The target is an HTH arsR-type domain-containing protein from Bacillota.

Target sequence: MNESFKALADPTRRQILRLLREKDRTAGEIADYFNMSKPSISHHLNALKHAGLVQDERQGQFILYSLDTTVLEEVLGWFLEFTGTGKERETHGRTESKPKPVKDTHKEVD

Starting minibinder sequence: SDSEKIDAKMDAFFEATGPFFKRIEELKRNGGSEEEIMAVMNEMRDFLKENPDDLKEFKELIKQQ

Predicted structure:
């Protein structure tokens, strides 16, 4: 159940992401680019938001959509692991905690 | 530009991988077996292994946005 890939498999949704890479936009502005109804564009935006690929933010009376590249980075990282070619030890920042020992938060009772 | 490179890589990557995920979704919807789904996953893995540096480069471009 990979909602991110389901969302990204659609070429229209990929083109929406390209527009959002340029600047944040309202659903109406996006609809103007696609010769599509606003409800159809809103459906695509909801799918992208559900997948975490876009965020919406209220700006006064408008809702602006913006790109969230963090999810895309995570998707590509998953593919590197999936192929087994990019699994390298990552440098950590300040605190190191590798490997983590077993914690007492083990909640399995039955 | 870097923005144009990212756009091109995104389209190429997801146009290539998108059909695999659509096949997986269709299998799930039609009651396909786990073995059938895994076979599609293995096809995709083999495809991606043909160009491993391309995937790393794409990820780095995204990070630098």

All structures and binding effects described here are computed, and would need confirming by experiment.

## Variant 1: Phe21Trp and Ile62Tyr

The Phe21Trp/Ile62Tyr variant is compared with the starting binder, our first parent sequence, and its predicted binding is worse. In the parent, Phe21 on helix 1 rests against the target's Phe5 and Phe79, while Ile62 on helix 2 meets its Leu72 and Leu76. Both replacements are bulkier and may crowd these hydrophobic sites. However, the variant cannot be placed reliably on the target, and neither mutation can be blamed alone.

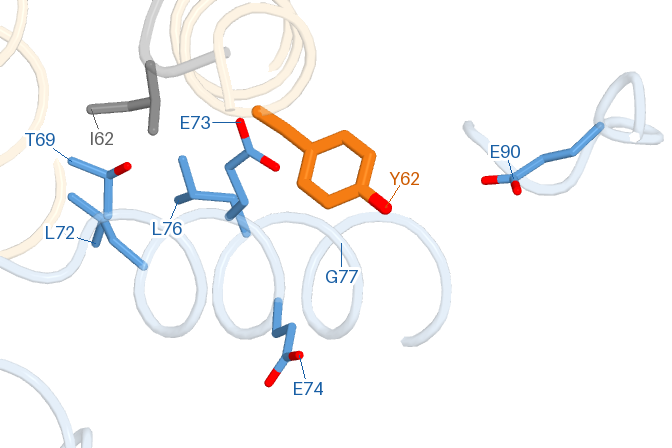
Ile62Tyr overlaid on the parent's pose, with the old side chain in gray, the new one in orange and target residues, including Leu72 and Leu76, in blue. These views use one predicted model apiece and draw its polar contacts as dashes; only those that persist from model to model count as bonds in the text.

## Variant 2: Arg45Met

The Arg45Met variant's affinity is estimated to be lower than that of the parent sequence. Arg45, on helix 2, lies against target Phe82 and hydrogen-bonds to its backbone. A methionine side chain cannot donate that bond, which is a plausible cause, although the variant's binding geometry is uncertain. Arg45 stays.

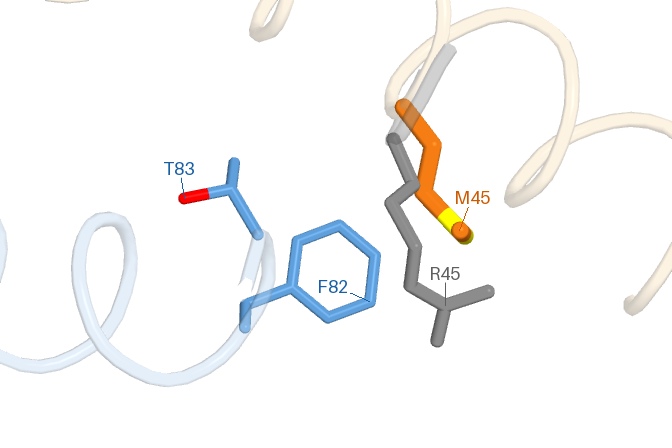
Arg45Met overlaid on the parent's pose, beside target Phe82 and Thr83.

## Variant 3: Ile6Trp

For Ile6Trp, the predicted binding outlook is neutral. On helix 1, Ile6 touches target Arg21, and tryptophan extends that contact to Leu17 and Arg18. Elsewhere, binder Arg45 picks up target Thr83, but binder Asp7 loses its salt bridge to Arg21. The extra packing may simply offset the lost charge pair, and the mutation is not kept.

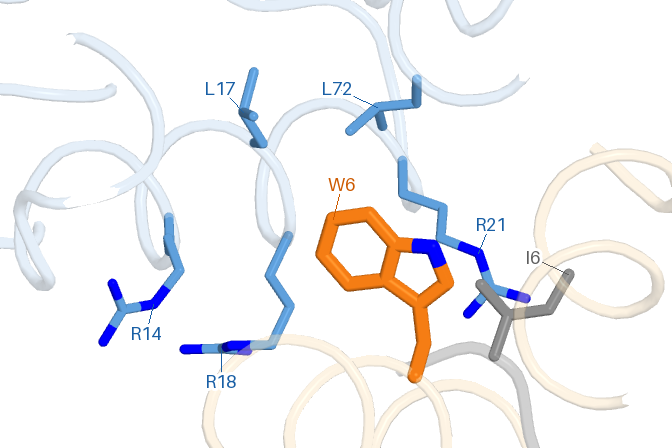
Ile6Trp with target residues including Leu17, Arg18 and Arg21.

## Variant 4: Leu48Glu

Modelled binding strength for Leu48Glu seems lower than for the parent sequence. Leu48, on helix 2, sits against target Phe79 and Thr83. No dependable complex emerges for the variant, but burying a carboxylate beside a phenyl ring would probably strip it of water without supplying a countercharge. Leucine is retained.

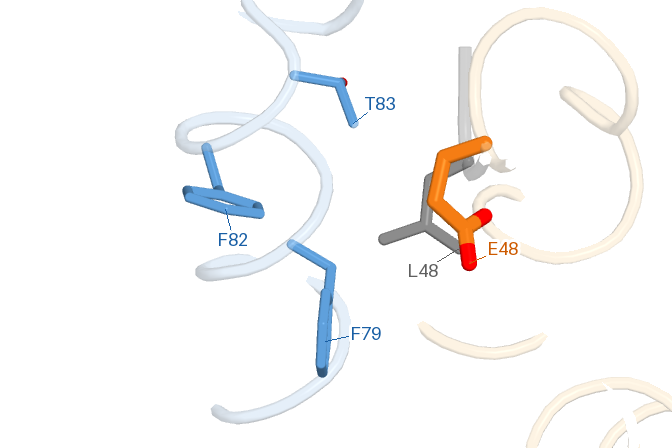
Leu48Glu overlaid on the parent's pose, near target Phe79, Phe82 and Thr83.

## Variant 5: Lys22Trp and Leu55Tyr

The Lys22Trp/Leu55Tyr pair is worth a look because it is predicted to impair binding. Lys22, on helix 1, has no consistent target partner, whereas Leu55, on helix 2, nestles against target Phe79 and Leu80. Tyrosine may fit poorly there, but with the mutations made together and the bound arrangement unresolved, that remains a guess. Both are discarded.

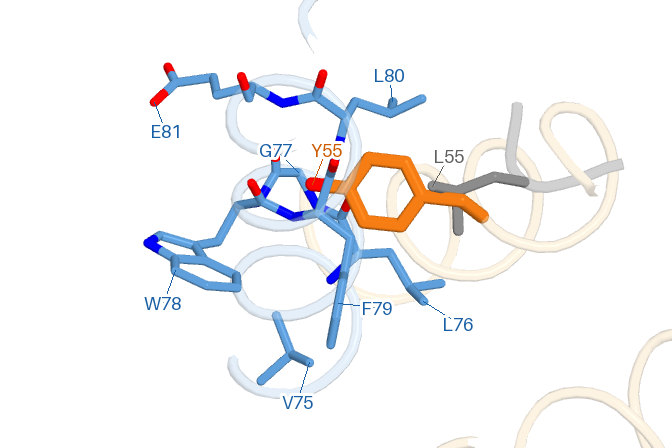
Leu55Tyr overlaid on the parent's pose, with target residues including Leu76, Phe79 and Leu80.

## Variant 6: Met44Tyr

Set against the parent sequence, Met44Tyr is predicted to bind less well. Met44, on helix 2, contacts target Phe79 and Phe82. A flexible methionine can mould itself around aromatic rings in ways that a rigid tyrosine perhaps cannot, though the variant yields no trustworthy structure to check this against. Met44 remains.

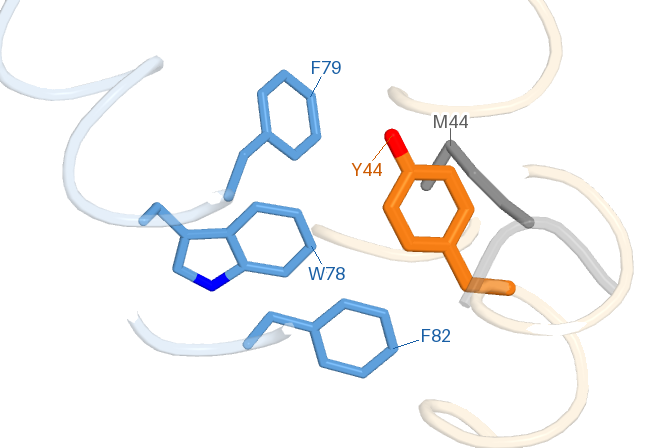
Met44Tyr beside target Trp78, Phe79 and Phe82.

## Variant 7: Phe13Arg

The estimated affinity of Phe13Arg falls below that of the parent sequence. Phe13 reaches from helix 1 to target Phe79, and where arginine would settle is unclear. As with Leu48Glu, a charge replaces a hydrophobic neighbour of Phe79, suggesting that this ring prefers nonpolar cover. The starting binder is still the parent.

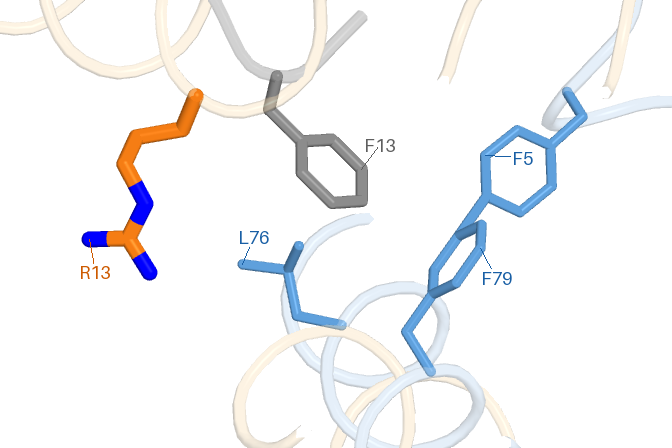
Phe13Arg overlaid on the parent's pose, near target Phe5, Leu76 and Phe79.

## Variant 8: Phe58Met

The computed binding outlook for Phe58Met is positive. Either side chain at this helix 2 position contacts target Leu76, so the visible differences lie elsewhere. Binder Phe14 trades target Phe5 for Val75, and binder Thr17 gains contact with target Phe79 as binder Met44 loses it. The slimmer methionine may let the helices settle more comfortably. Phe58Met enters the parent sequence.

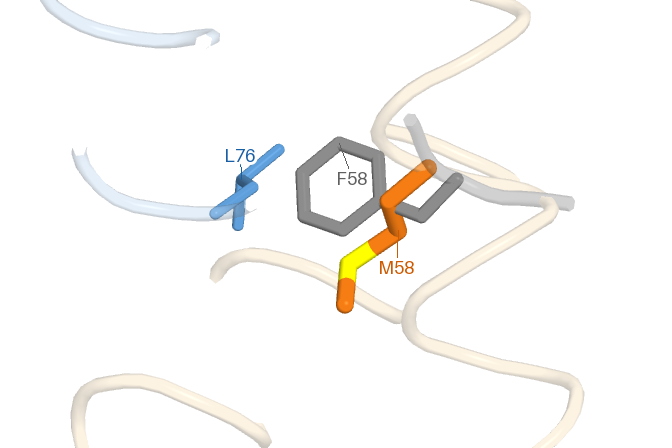
Phe58Met next to target Leu76.

## Variant 9: Glu25Asp

Predicted binding strength for Glu25Asp seems level with the parent sequence. Glu25, on helix 1, only grazes target Lys6, while the shorter aspartate forms a salt bridge with it. Binder Glu15 also gains packing against target Arg14. Salt bridges open to water often contribute little, which may apply here. Glu25 is kept.

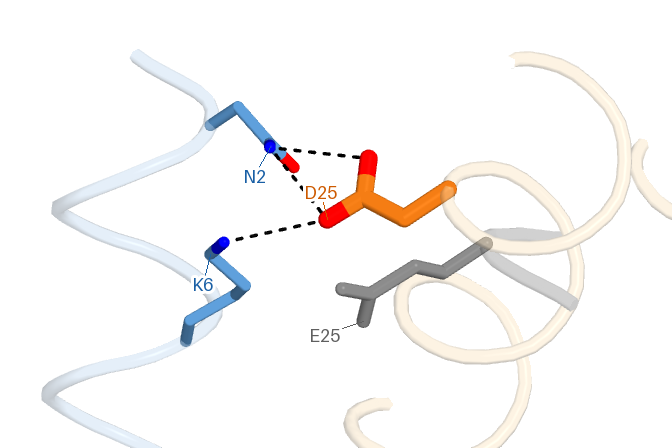
Glu25Asp with target Asn2 and Lys6.

## Variant 10: Glu15Asp and Pro52Leu

Glu15Asp with Pro52Leu deserves a look, as the pair is predicted to improve binding. On helix 1, Asp15 preserves the glutamate's salt bridge to target Arg14. On helix 2, Pro52 rests on target Thr85, whereas leucine just brushes Leu80, Thr83 and Thr85. Binder Leu55 also takes over from Met58 in touching target Leu76.

A shorter acid has less flexibility to lose on binding, and leucine generally suits a helix better than proline. Either could contribute, and both mutations are carried forward.

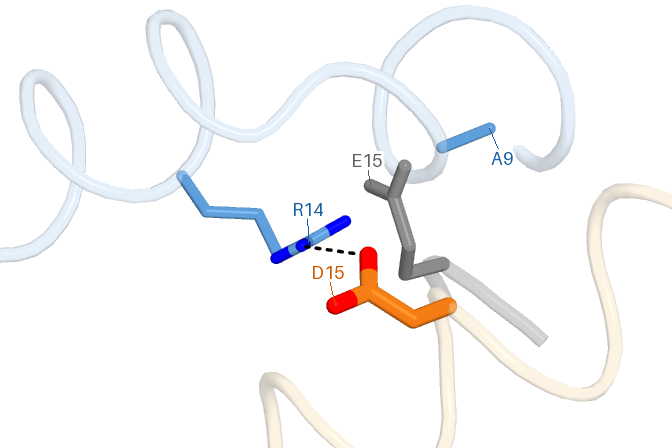
Glu15Asp with target Ala9 and Arg14.

## Variant 11: Ile62Val

Ile62Val is weighed against the updated parent sequence, and its computed binding is better. In this parent, Ile62 contacts target Thr69, Leu72 and Glu73. Valine keeps Leu72 and Glu73 but exchanges Thr69 for Leu76, and binder Ser3 gains a hydrogen bond to target Arg21. Trimming the side chain may help the end of helix 2 seat itself in this particular sequence. Val62 is adopted.

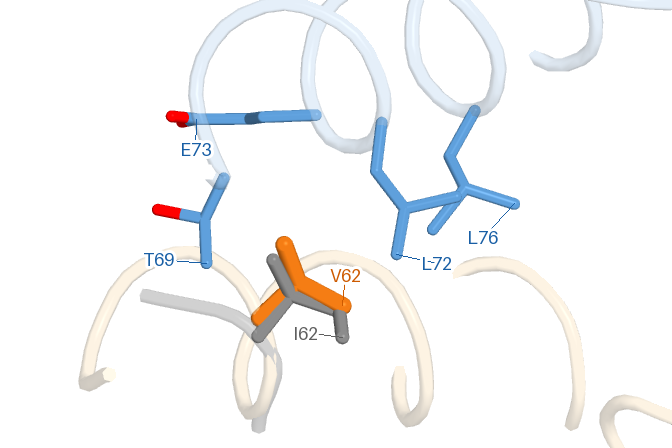
Ile62Val, with the old binder overlaid on the new pose, among target Thr69, Leu72, Glu73 and Leu76.

## Variant 12: Lys59Tyr

The Lys59Tyr variant's affinity is estimated to exceed that of the parent sequence. Lys59, on helix 2, lies across target Glu73, Leu76, Gly77 and Leu80, forming a salt bridge with Glu73. Tyrosine covers the same residues without the bridge. Much of this patch is nonpolar, so an uncharged, largely hydrophobic side chain may be worth more than the ion pair. Tyr59 joins the parent.

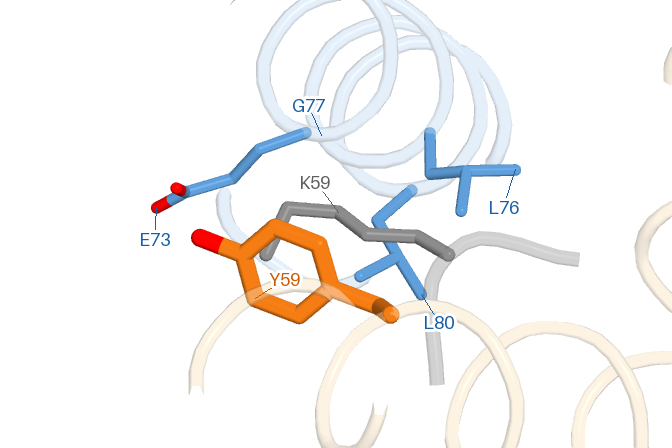
Lys59Tyr against target Glu73, Leu76, Gly77 and Leu80.

## Variant 13: Lys49Arg

Lys49Arg has a neutral predicted outlook for binding. Both residues reach from helix 2 to target Thr83, and arginine adds a hydrogen bond to its backbone. Binder Asp7 also gains a salt bridge and a backbone hydrogen bond with target Arg18. These added contacts do not explain the unchanged result, and Lys49 stays.

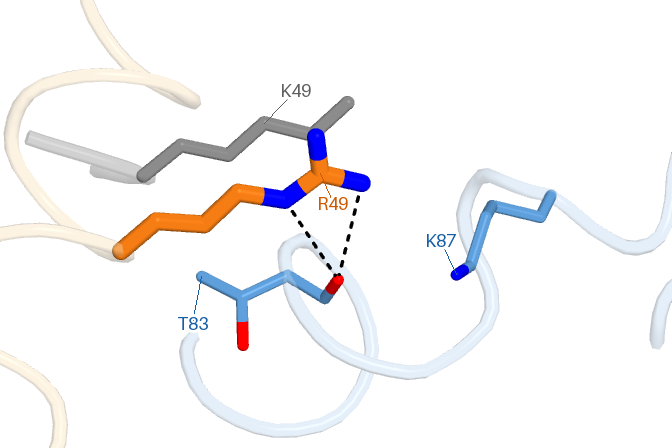
Lys49Arg near target Thr83 and Lys87.

## Variant 14: Phe21Met, Leu48Val and Leu61Phe

With Phe21Met, Leu48Val and Leu61Phe together, modelled binding seems stronger than for the parent sequence. On helix 1, Met21 keeps target Phe5 but gives up the phenylalanine's contacts with Trp78 and Phe79. On helix 2, Val48 keeps target Phe79 and Thr83 while releasing Phe82. Leu61 has no stable partner, but Phe61 lies against target Arg21, whose charged group can interact favorably with an aromatic ring.

Elsewhere, binder Asp7 forms a salt bridge with target Arg18, binder Glu25 hydrogen-bonds to target Asn2, and binder Gln65 meets target Thr69. Smaller residues at the aromatic patch and a new contact at Arg21 may both help, but their effects cannot be separated. All three mutations are kept.

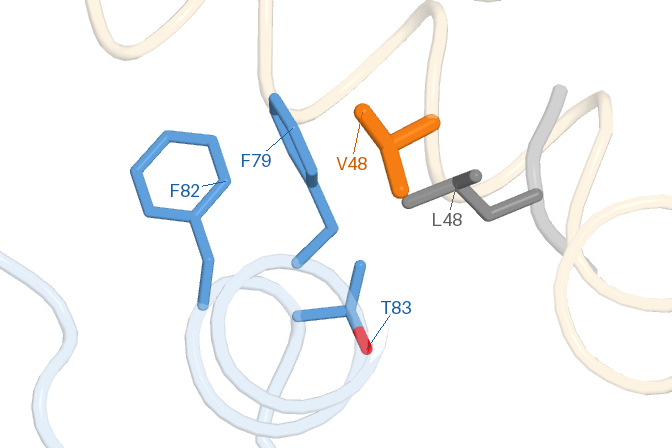
Leu48Val beside target Phe79, Phe82 and Thr83.

## Variant 15: Tyr59Leu

Tyr59Leu merits a look because it is predicted to leave binding about where it is. Leucine retains target Glu73 and Leu76 but no longer reaches Gly77 or Leu80. Binder Lys56 now touches Leu80, while binder Arg45 and Gln65 gain target Thr83 and Arg21, respectively. These shifts may compensate, and an aromatic ring appears unnecessary at position 59. The parent keeps tyrosine.

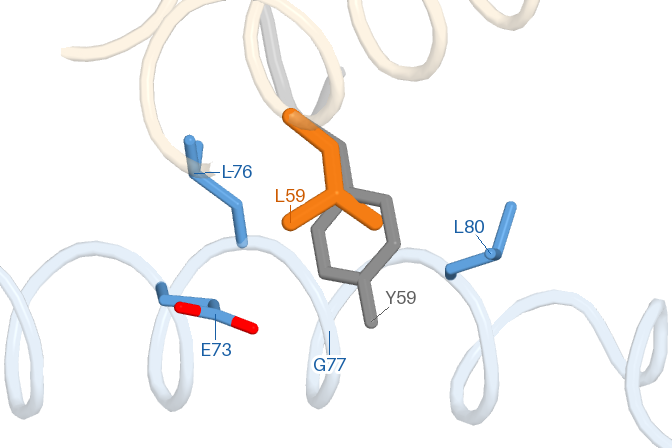
Tyr59Leu with target Glu73, Leu76, Gly77 and Leu80.

## Variant 16: Val62Ile

Compared with the parent sequence, Val62Ile is judged equivalent in predicted binding. Both side chains now contact target Leu72, Glu73 and Leu76. Valine's earlier advantage therefore seems to depend on its surroundings, which have since changed, including at binder positions 59 and 61. Val62 is retained.

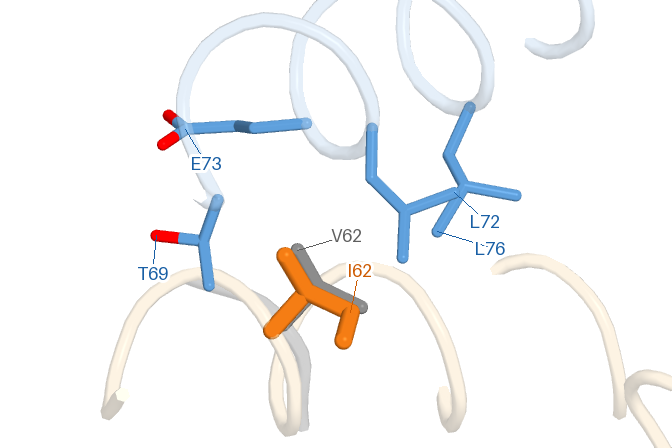
Val62Ile among target Thr69, Leu72, Glu73 and Leu76.

## Variant 17: Asp15Gly, Tyr59Lys and Phe61Leu

The affinity of the Asp15Gly/Tyr59Lys/Phe61Leu variant is estimated to be lower than that of the parent sequence. Gly15 loses the salt bridge to target Arg14 and scarcely reaches it. Lys59 regains its bridge to target Glu73 but leaves Leu80, and Leu61 loses hold of target Arg21. Among other shifts, binder Asp7 loses its bridge to target Arg18, and binder Met10 moves from target Leu76 to Leu72. Glycine may also destabilize helix 1. Any of the mutations could contribute, and none is kept.

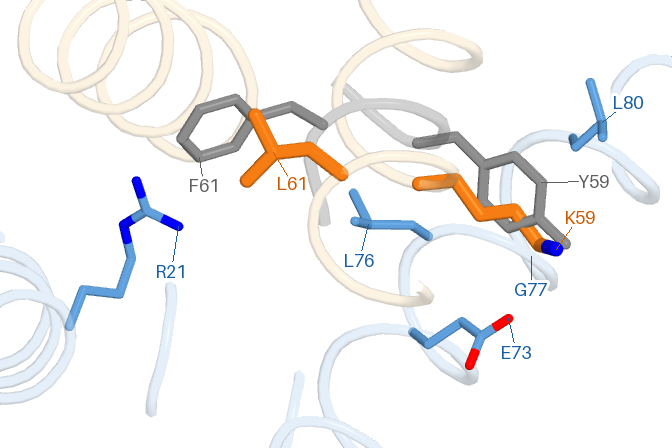
Tyr59Lys and Phe61Leu with target Arg21, Glu73, Leu76, Gly77 and Leu80.

## The resulting design

Variant 14 is the best overall and is predicted to bind far better than the starting binder, with a confidently modelled interface. It carries Glu15Asp, Phe21Met, Leu48Val, Pro52Leu, Phe58Met, Lys59Tyr, Leu61Phe and Ile62Val.

Final sequence: SDSEKIDAKMDAFFDATGPFMKRIEELKRNGGSEEEIMAVMNEMRDFVKENLDDLKEMYEFVKQQ

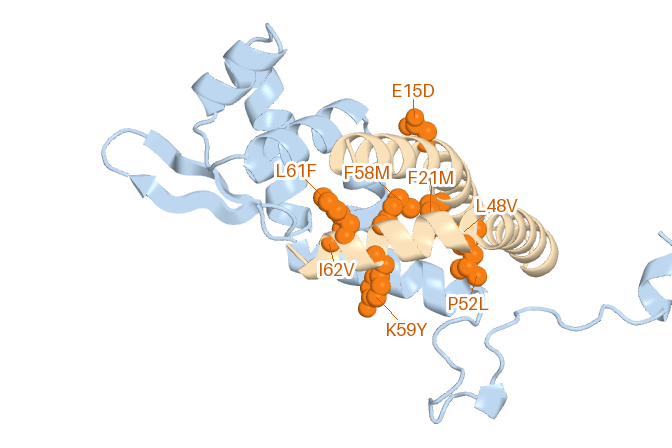
The final complex, with the target in pale blue, the binder in pale orange and side chains that differ from the start as orange spheres.

## What this target wants from a binder

The predictions favor hydrophobic cover for the target's Leu72, Leu76, Phe79, Leu80 and Phe82. Binder Met10, Phe13 and Phe14 supply it from helix 1, and Met44, Val48, Leu55, Tyr59 and Val62 from helix 2. Moderate size often suffices: methionine is preferred to phenylalanine at position 58, and valine or isoleucine serves at 62 in the final setting. Position 59 favors tyrosine over lysine, with leucine doing about as well as tyrosine.

Around this core, the favored design pairs binder Asp7, Asp11 and Asp15 with the basic patch formed by target Arg14, Arg18 and Arg21, and sets the ring of binder Phe61 against Arg21. It also keeps binder Arg45 hydrogen-bonded to the backbone of target Phe82. Extra polar bonds from binder positions 25 and 49 bring no clear predicted gain.

The predictions argue against charges at binder positions 13 and 48, beside target Phe79, and against tyrosine at 44 or methionine at 45. Larger aromatic residues at 21, 55 and 62 also look best avoided, although that evidence comes only from combined mutations.